# A helical minibinder against a winged helix-turn-helix regulator

The binder covers a mostly helical patch of a winged helix-turn-helix transcriptional regulator from Actinomycetes. Arginines and serines mark one end of the patch and small alanines the other, with a loop and strands alongside. The 69-residue binder lays two helices against it.

Target: MNDERVIAEALGKILGRAFRGRLYSDLTHGIAEGLNESTYPVLSAVARADGSPSARDIALEVGTDRSVVSRRAATLAAAGLIDTVGGPDRRAVYYALTSLGTEATTVMRRRLDAAIAEHIGDWAQDDISRFARLLTTFSEKPL

Starting binder: SEQEELDDEIEERFDQMFDTLDAQLKDAKKRGDSGAAANVEMQYDFLSLAYLRFVKEAARRRAEEEAQQ

This is the structural model for those sequences.
Amino acid sequence: MNDERVIAEALGKILGRAFRGRLYSDLTHGIAEGLNESTYPVLSAVARADGSPSARDIALEVGTDRSVVSRRAATLAAAGLIDTVGGPDRRAVYYALTSLGTEATTVMRRRLDAAIAEHIGDWAQDDISRFARLLTTFSEKPL
Amino acid sequence: SEQEELDDEIEERFDQMFDTLDAQLKDAKKRGDSGAAANVEMQYDFLSLAYLRFVKEAARRRAEEEAQQ
Repeated sequence: MNDERVIAEALGKILGRAFRGRLYSDLTHGIAEGLNESTYPVLSAVARADGSPSARDIALEVGTDRSVVSRRAATLAAAGLIDTVGGPDRRAVYYALTSLGTEATTVMRRRLDAAIAEHIGDWAQDDISRFARLLTTFSEKPL
Repeated sequence: SEQEELDDEIEERFDQMFDTLDAQLKDAKKRGDSGAAANVEMQYDFLSLAYLRFVKEAARRRAEEEAQQ
């Protein structure tokens, strides 16, 4: 098995629903009702956006339908994690993190850092550094 | 309960309306009809606000019921 094939198989596991579902569930556990593996991608997209994204912007970023985004955003809003705000098109719906949403995002980022640290805890530091550099380079260009 | 059944029915009607808009948007984009697509996008915004109000009200009712137990 050549190296390209080994990389492709590993990437397939990471991008799979089972892997992502467990990760998102672990990151969101116990923070707020309505924040779970299904709503996490929407909250994360709002947190990453420059400014206040619309449902259309979030759908493009997450890669899902506008209807799914709208429903999941409503759940997050009912949980107090995001809110609607004004934007350039007065008839459009735009979203922003609340202070509670910012706290939730901070907790989840810390959990992700800790999970990664535990996952690679037995690795040599040179290997960790090399992996971080190579993974960053790999991720910067679409396949 | 009767209220939970009504909420489930309302939720299902919202799902049907979103599904209809999804289909209409895909059709408008496939035809290159930017006017129709813009109109569907506006309907999405209206529906999204209506659904958000419904979800928040349903959550508020459940919280009040829990507080009274």

All structures and effects here come from modelling, without experimental confirmation. Each mutant is built on, and compared with, the best design so far, called the incumbent. Residues belong to the binder unless marked as the target's.

## E41->N

E41, on the second helix, forms a salt bridge with target R66. With E41->N, the binder is predicted to hold the target more firmly, and this mutant becomes the incumbent. N41 hydrogen-bonds to R66, with one link involving backbone. The shorter amide probably fits better, while D45 still supplies a countercharge.

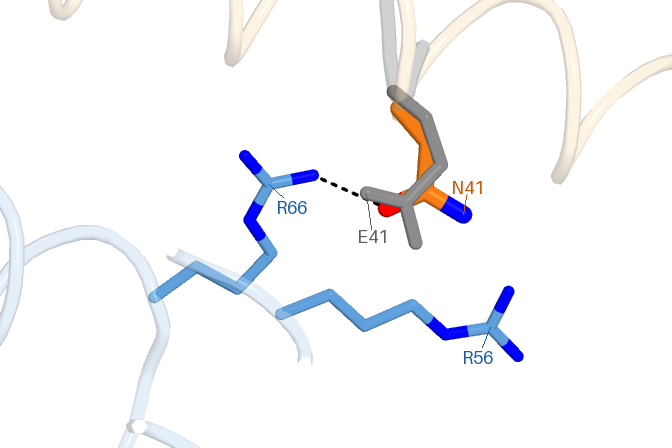
E41->N near target R56 and R66, with the old side chain gray, the new one orange and target residues blue. Here and below, any dashes link polar atoms that lie close in one sampled model; the description keeps to bonds found in a majority of the models.

## Y44->F, S48->G, L52->F and A59->T

Along the second helix, Y44 rests against target R66 and S67, S48 hydrogen-bonds to target S70, L52 covers target A74 and A77, and A59 grazes target A78. The computed verdict is a probable impairment, and the incumbent stays. G48 loses the hydrogen bond, and F52 shifts from target A74 toward T84. Glycine may also weaken the helix, but no mutation can be blamed individually.

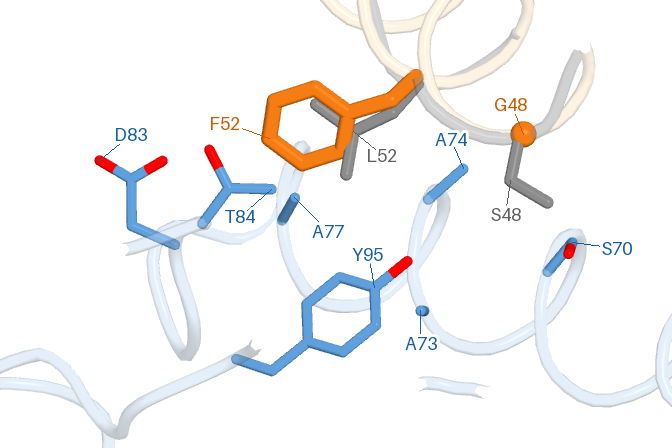
L52->F and S48->G near target S70, A74, A77 and T84.

## Y44->M

Y44 lies against target R66 and S67. The model suggests that Y44->M leaves affinity higher than before, so it is kept. M44 leans on R66, and K26 gains a salt bridge with target D65. Flexible methionine may follow the arginine's hydrocarbon stem better than a rigid ring does.

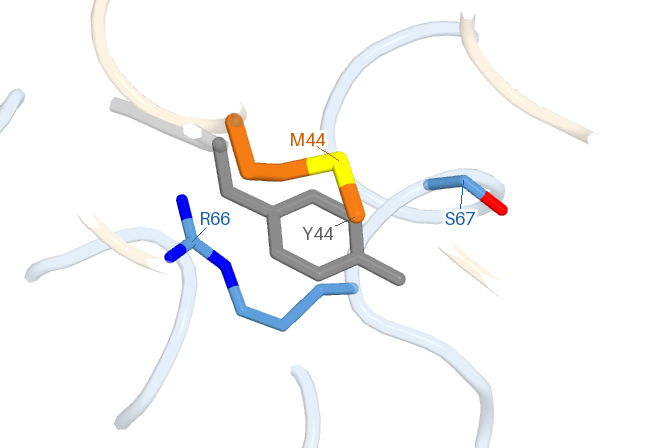
Y44->M beside target R66 and S67.

## F18->L

F18, on the first helix, spans target S67, S70 and R71. From what the model says, F18->L likely has little effect on binding, and F18 stays. Leucine reaches only S70, but new contacts, from D22 to target S67 and L52 to target Y95, may compensate.

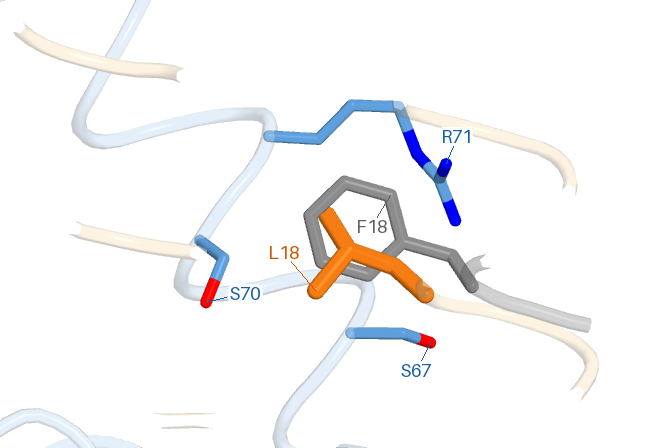
F18->L beside target S67, S70 and R71.

## E11->K, D22->Q, D45->E and L52->M

E11 has no lasting partner, D22 hydrogen-bonds to target S67 near the like-charged D65, D45 pairs with target R66, and L52 covers target A74 and A77. This combination is predicted to reduce affinity sharply and is discarded. The binder docks elsewhere, with K11 at target E103, E45 at target R111 and M52 among target I31, L100 and V107. Altering several anchors together probably undermines the original fit.

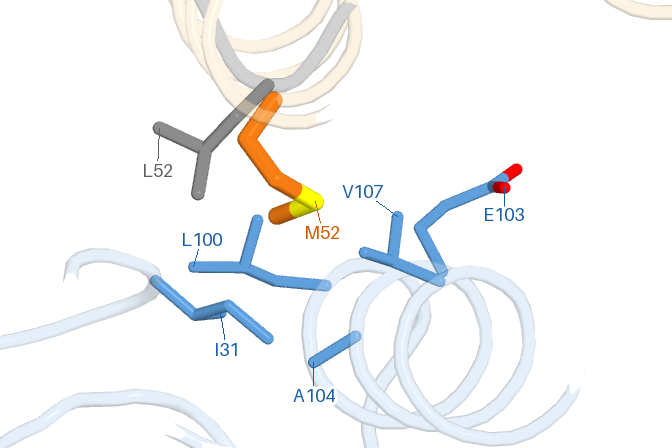
L52->M near target I31, L100 and V107, with the old binder laid onto the new pose.

## E11->L

E11, early in the first helix, makes no persistent target contact. With E11->L, the binder is expected to hold the target about as firmly, so the incumbent stands. Leucine finds no partner either, suggesting that this position lies outside the interface.

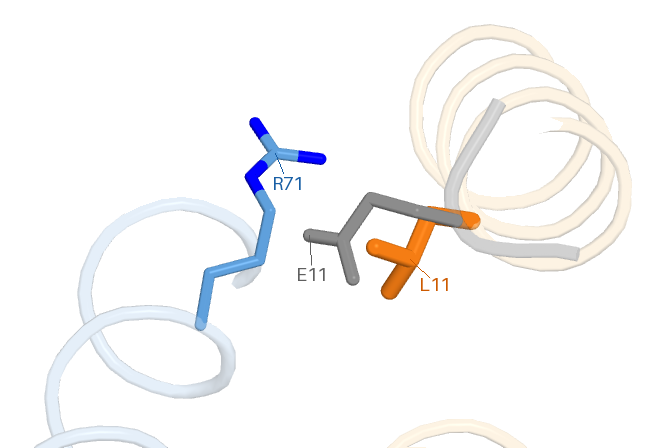
E11->L, with target R71 drawn.

## M42->S, D45->V, V55->A and K56->N

M42 grazes target R91, D45 pairs with target R66, V55 touches target A74, and K56 meets target A77, A78 and D83. The prediction is a probable severe impairment, and the mutant is dropped. The model cannot place it reliably, so its contacts are unknown. Removing two salt bridges while shrinking nonpolar side chains plausibly leaves too little grip.

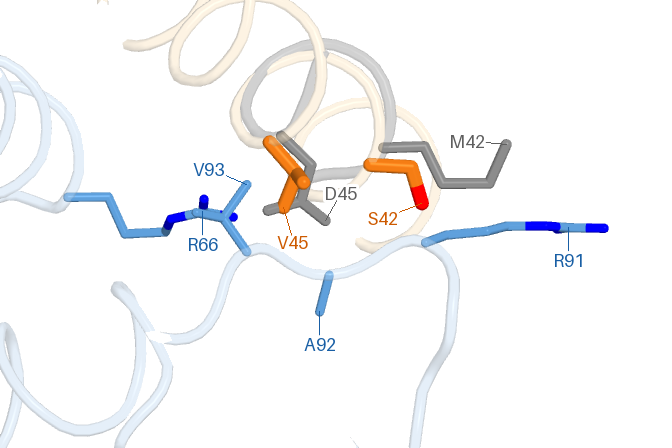
D45->V and M42->S near target R66, R91 and A92, with the mutant laid onto the earlier pose.

## E11->Q, R53->N and V55->L

E11 and R53 have no regular target partners, while V55 touches target A74. The model suggests that these mutations raise affinity, and all three are carried forward. L55 reaches both target A74 and A78, L25 meets target R66, and D45 meets target V93, although K56 loses target A77 and its salt bridge to D83. Leucine's longer reach is a plausible cause, but it is not tested alone.

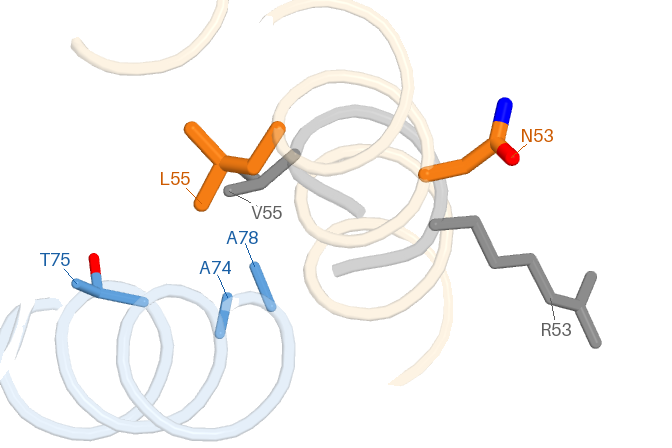
V55->L and R53->N, with target A74, T75 and A78.

## K29->E, K30->R, A58->R and E66->A

None of these residues, two on each helix, consistently touches the target. From what the model says, the set likely enhances binding, and it joins the incumbent. The replacements make no lasting contact either, and R62 loses a salt bridge with target E33. The contacts do not explain the gain.

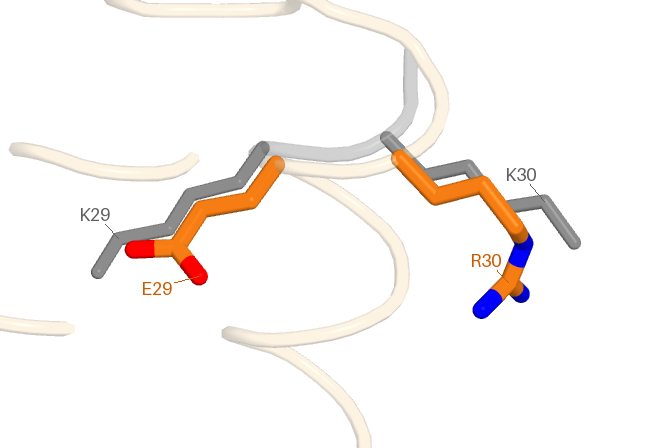
K29->E and K30->R, with no target residue close enough to draw.

## D22->Q, Y51->F and L55->I

D22 hydrogen-bonds to target S67 beside D65, Y51 lies against target R71 and A74, and L55 covers target A74 and A78. This mutant is computed to reduce affinity and is set aside. All three replacements keep those partners, and Q22 removes the like-charge pairing, but L25 leaves target R66. The lost tyrosine hydroxyl or isoleucine's different shape might matter, though the cause is unresolved.

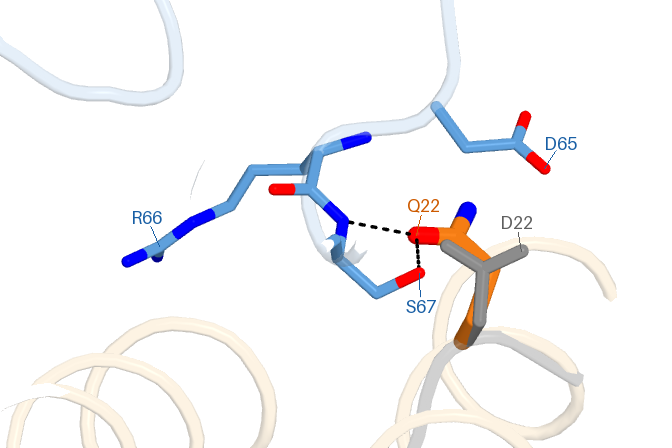
D22->Q beside target D65, R66 and S67.

## F46->A, L49->I and L55->I

F46 has no stable target contact, L49 touches target V93, and L55 covers target A74 and A78. With these mutations, the binder is predicted to hold the target far less firmly, and none is kept. I49 retains V93, but I55 only brushes its alanines, and D45 loses its hydrogen bond to the V93 backbone. Isoleucine's branching near the backbone may suit these helical sites poorly, and losing F46 could loosen the binder's own fold.

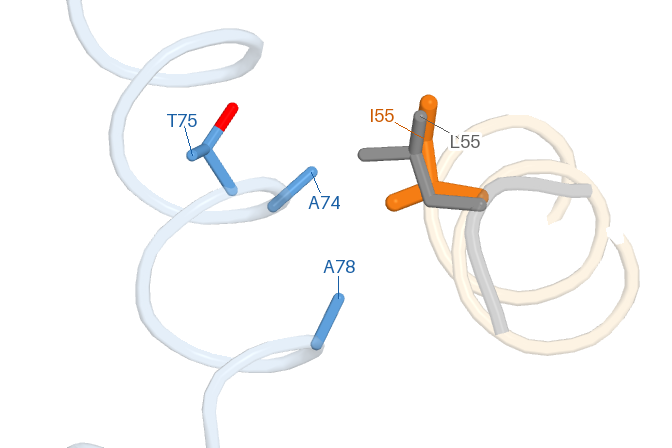
L55->I beside target A74, T75 and A78.

## N41->E, M44->I and L49->A

N41 hydrogen-bonds to target R66, M44 now touches target R66 and S67, and L49 meets target V93. The modelled outcome is a probable large impairment, leaving the incumbent in place. E41 pairs with target R56 instead, I44 keeps only R66, and A49 falls short of V93. The new salt bridge apparently cannot offset these losses.

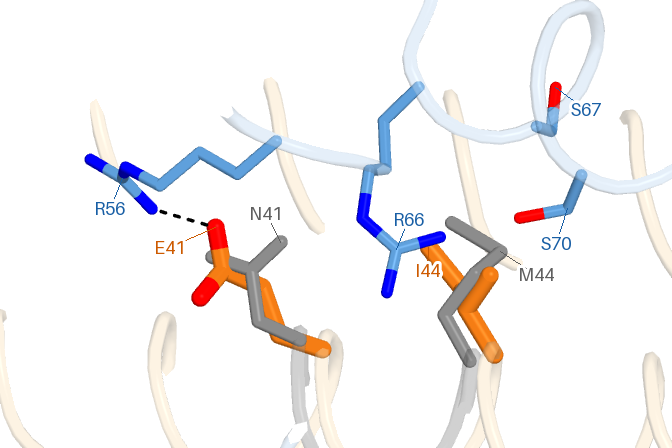
M44->I and N41->E near target R56, R66 and S67.

## M44->Y, D45->N, Y51->W and K56->M

M44 and D45 both engage target R66, with D45 also reaching target A92 and V93. Y51 meets target R71 and A74, and K56 touches target A78. The model suggests that this set leaves affinity far lower, and it is rejected. No dependable docking emerges. Neutralizing D45 while enlarging two contact residues may spoil both charge pairing and fit.

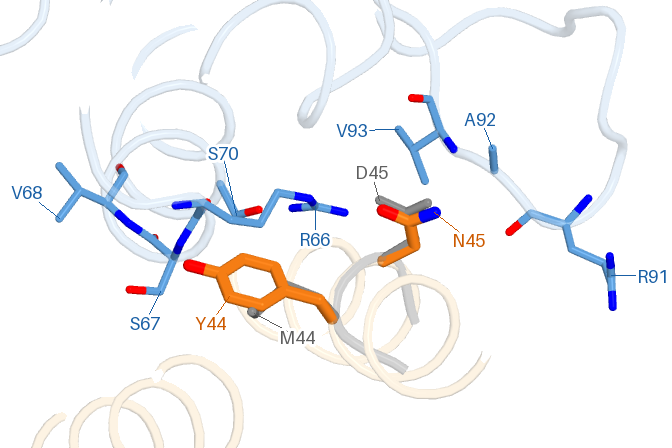
D45->N and M44->Y near target R66, S67 and V93, with the mutant laid onto the earlier pose.

## Y51->A

The ring of Y51 bridges target R71 and A74. From what the model says, Y51->A likely diminishes binding greatly, so tyrosine stays. Alanine reaches neither partner, and distant D22 loses its hydrogen bonds to target S67. The ring appears to help seat the whole binder.

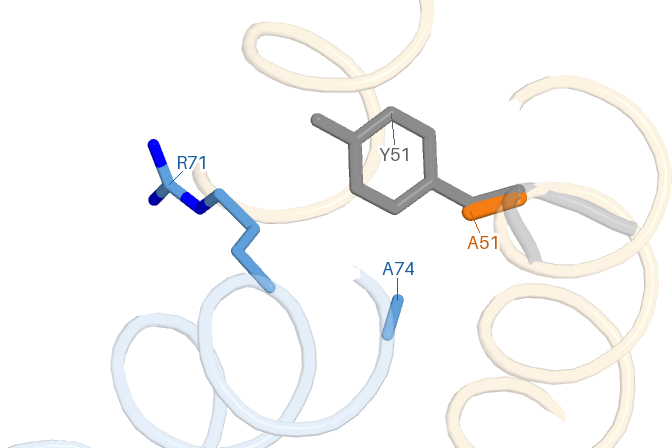
Y51->A beside target R71 and A74.

## Y51->M

Y51 again starts against target R71 and A74. Y51->M is a strongly affinity-reducing change in the model and is not retained. Methionine keeps R71 but misses A74, and D22 loses its bond to the backbone of target S67. A slender chain apparently cannot replace the broad ring.

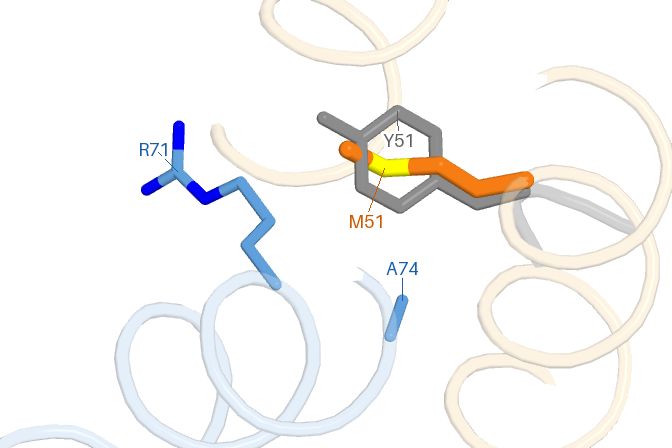
Y51->M beside target R71 and A74.

## D19->S, Y51->W and L52->M

D19 forms a salt bridge with target R71, Y51 meets target R71 and A74, and L52 covers target A74, A77 and A78. With these mutations, the expected hold is much weaker, and the incumbent stays. Neither S19 nor W51 engages R71, and M52 trades A78 for target T84. Releasing the arginine from two sides is a likely contributor.

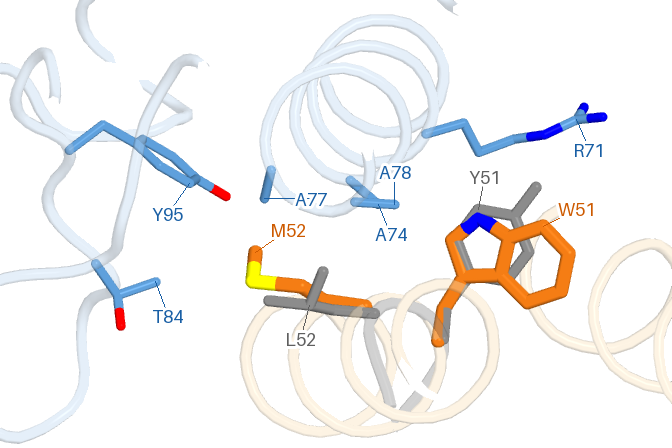
L52->M and Y51->W near target R71, A74, A77 and T84.

## D15->P

D15, in the first helix, also pairs with target R71. D15->P is predicted to be a major impairment and is discarded. Proline scarcely reaches the arginine. It lacks both a charge and a backbone amide hydrogen, so the lost salt bridge and a distorted helix may each contribute.

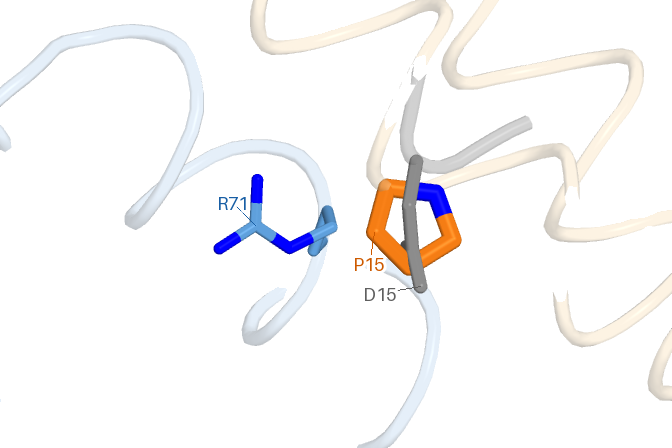
D15->P beside target R71.

## M44->Q

M44 lies against target R66 and S67. The model suggests that M44->Q leaves affinity much lower, so methionine stays. Q44 still touches R66, but L25 loses that arginine, N41 loses its backbone hydrogen bond there, and L55 leaves target A78. Since glutamine is similar in length, methionine's nonpolar character is probably what matters.

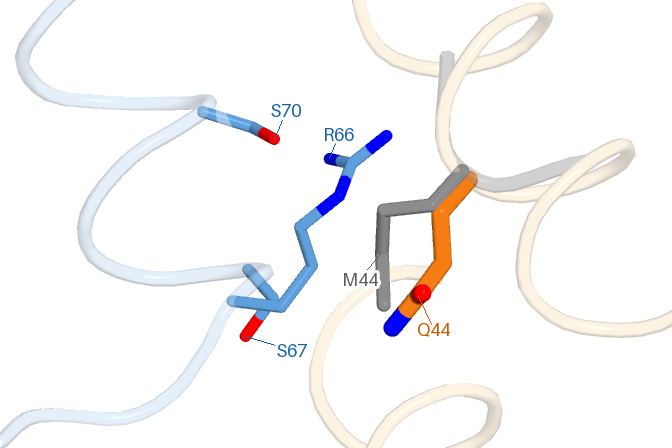
M44->Q beside target R66, S67 and S70.

## What this target wants from a binder

The best design carries E11->Q, K29->E, K30->R, E41->N, Y44->M, R53->N, V55->L, A58->R and E66->A. It is predicted to bind far better than the start, with a confidently modelled interface.

Final binder: SEQEELDDEIQERFDQMFDTLDAQLKDAERRGDSGAAANVNMQMDFLSLAYLNFLKERARRRAEEAAQQ

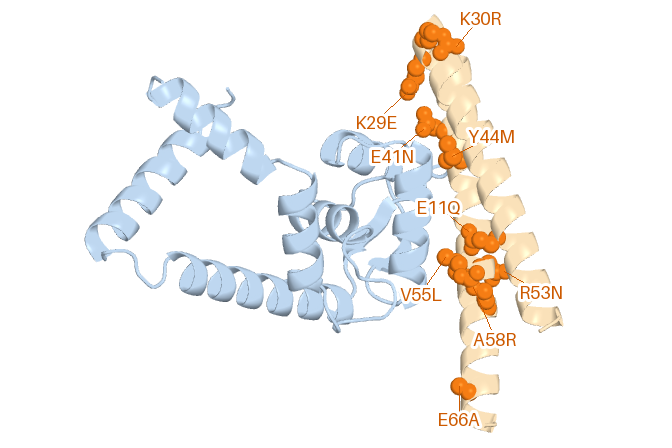
The final complex, with the target pale blue, the binder pale orange and side chains that differ from the start as orange spheres.

The predictions favor surrounding two target arginines with both polar and nonpolar partners. Target R66 takes an amide at binder position 41, methionine at 44 and aspartate at 45, with L25 alongside. Target R71 takes aspartates at 15 and 19 and a tyrosine ring at 51. Between them, D22 hydrogen-bonds to target S67, while K26 pairs with target D65. Leucines at 52 and 55 cover the target's alanine patch, and L49 meets target V93, although these preferences rest on combined mutations.

Position 11 appears tolerant, and 18 accepts leucine. The predictions argue against glutamine at 44, alanine or methionine at 51, proline at 15 and, less certainly, isoleucine at 55 or removing the charge at 45.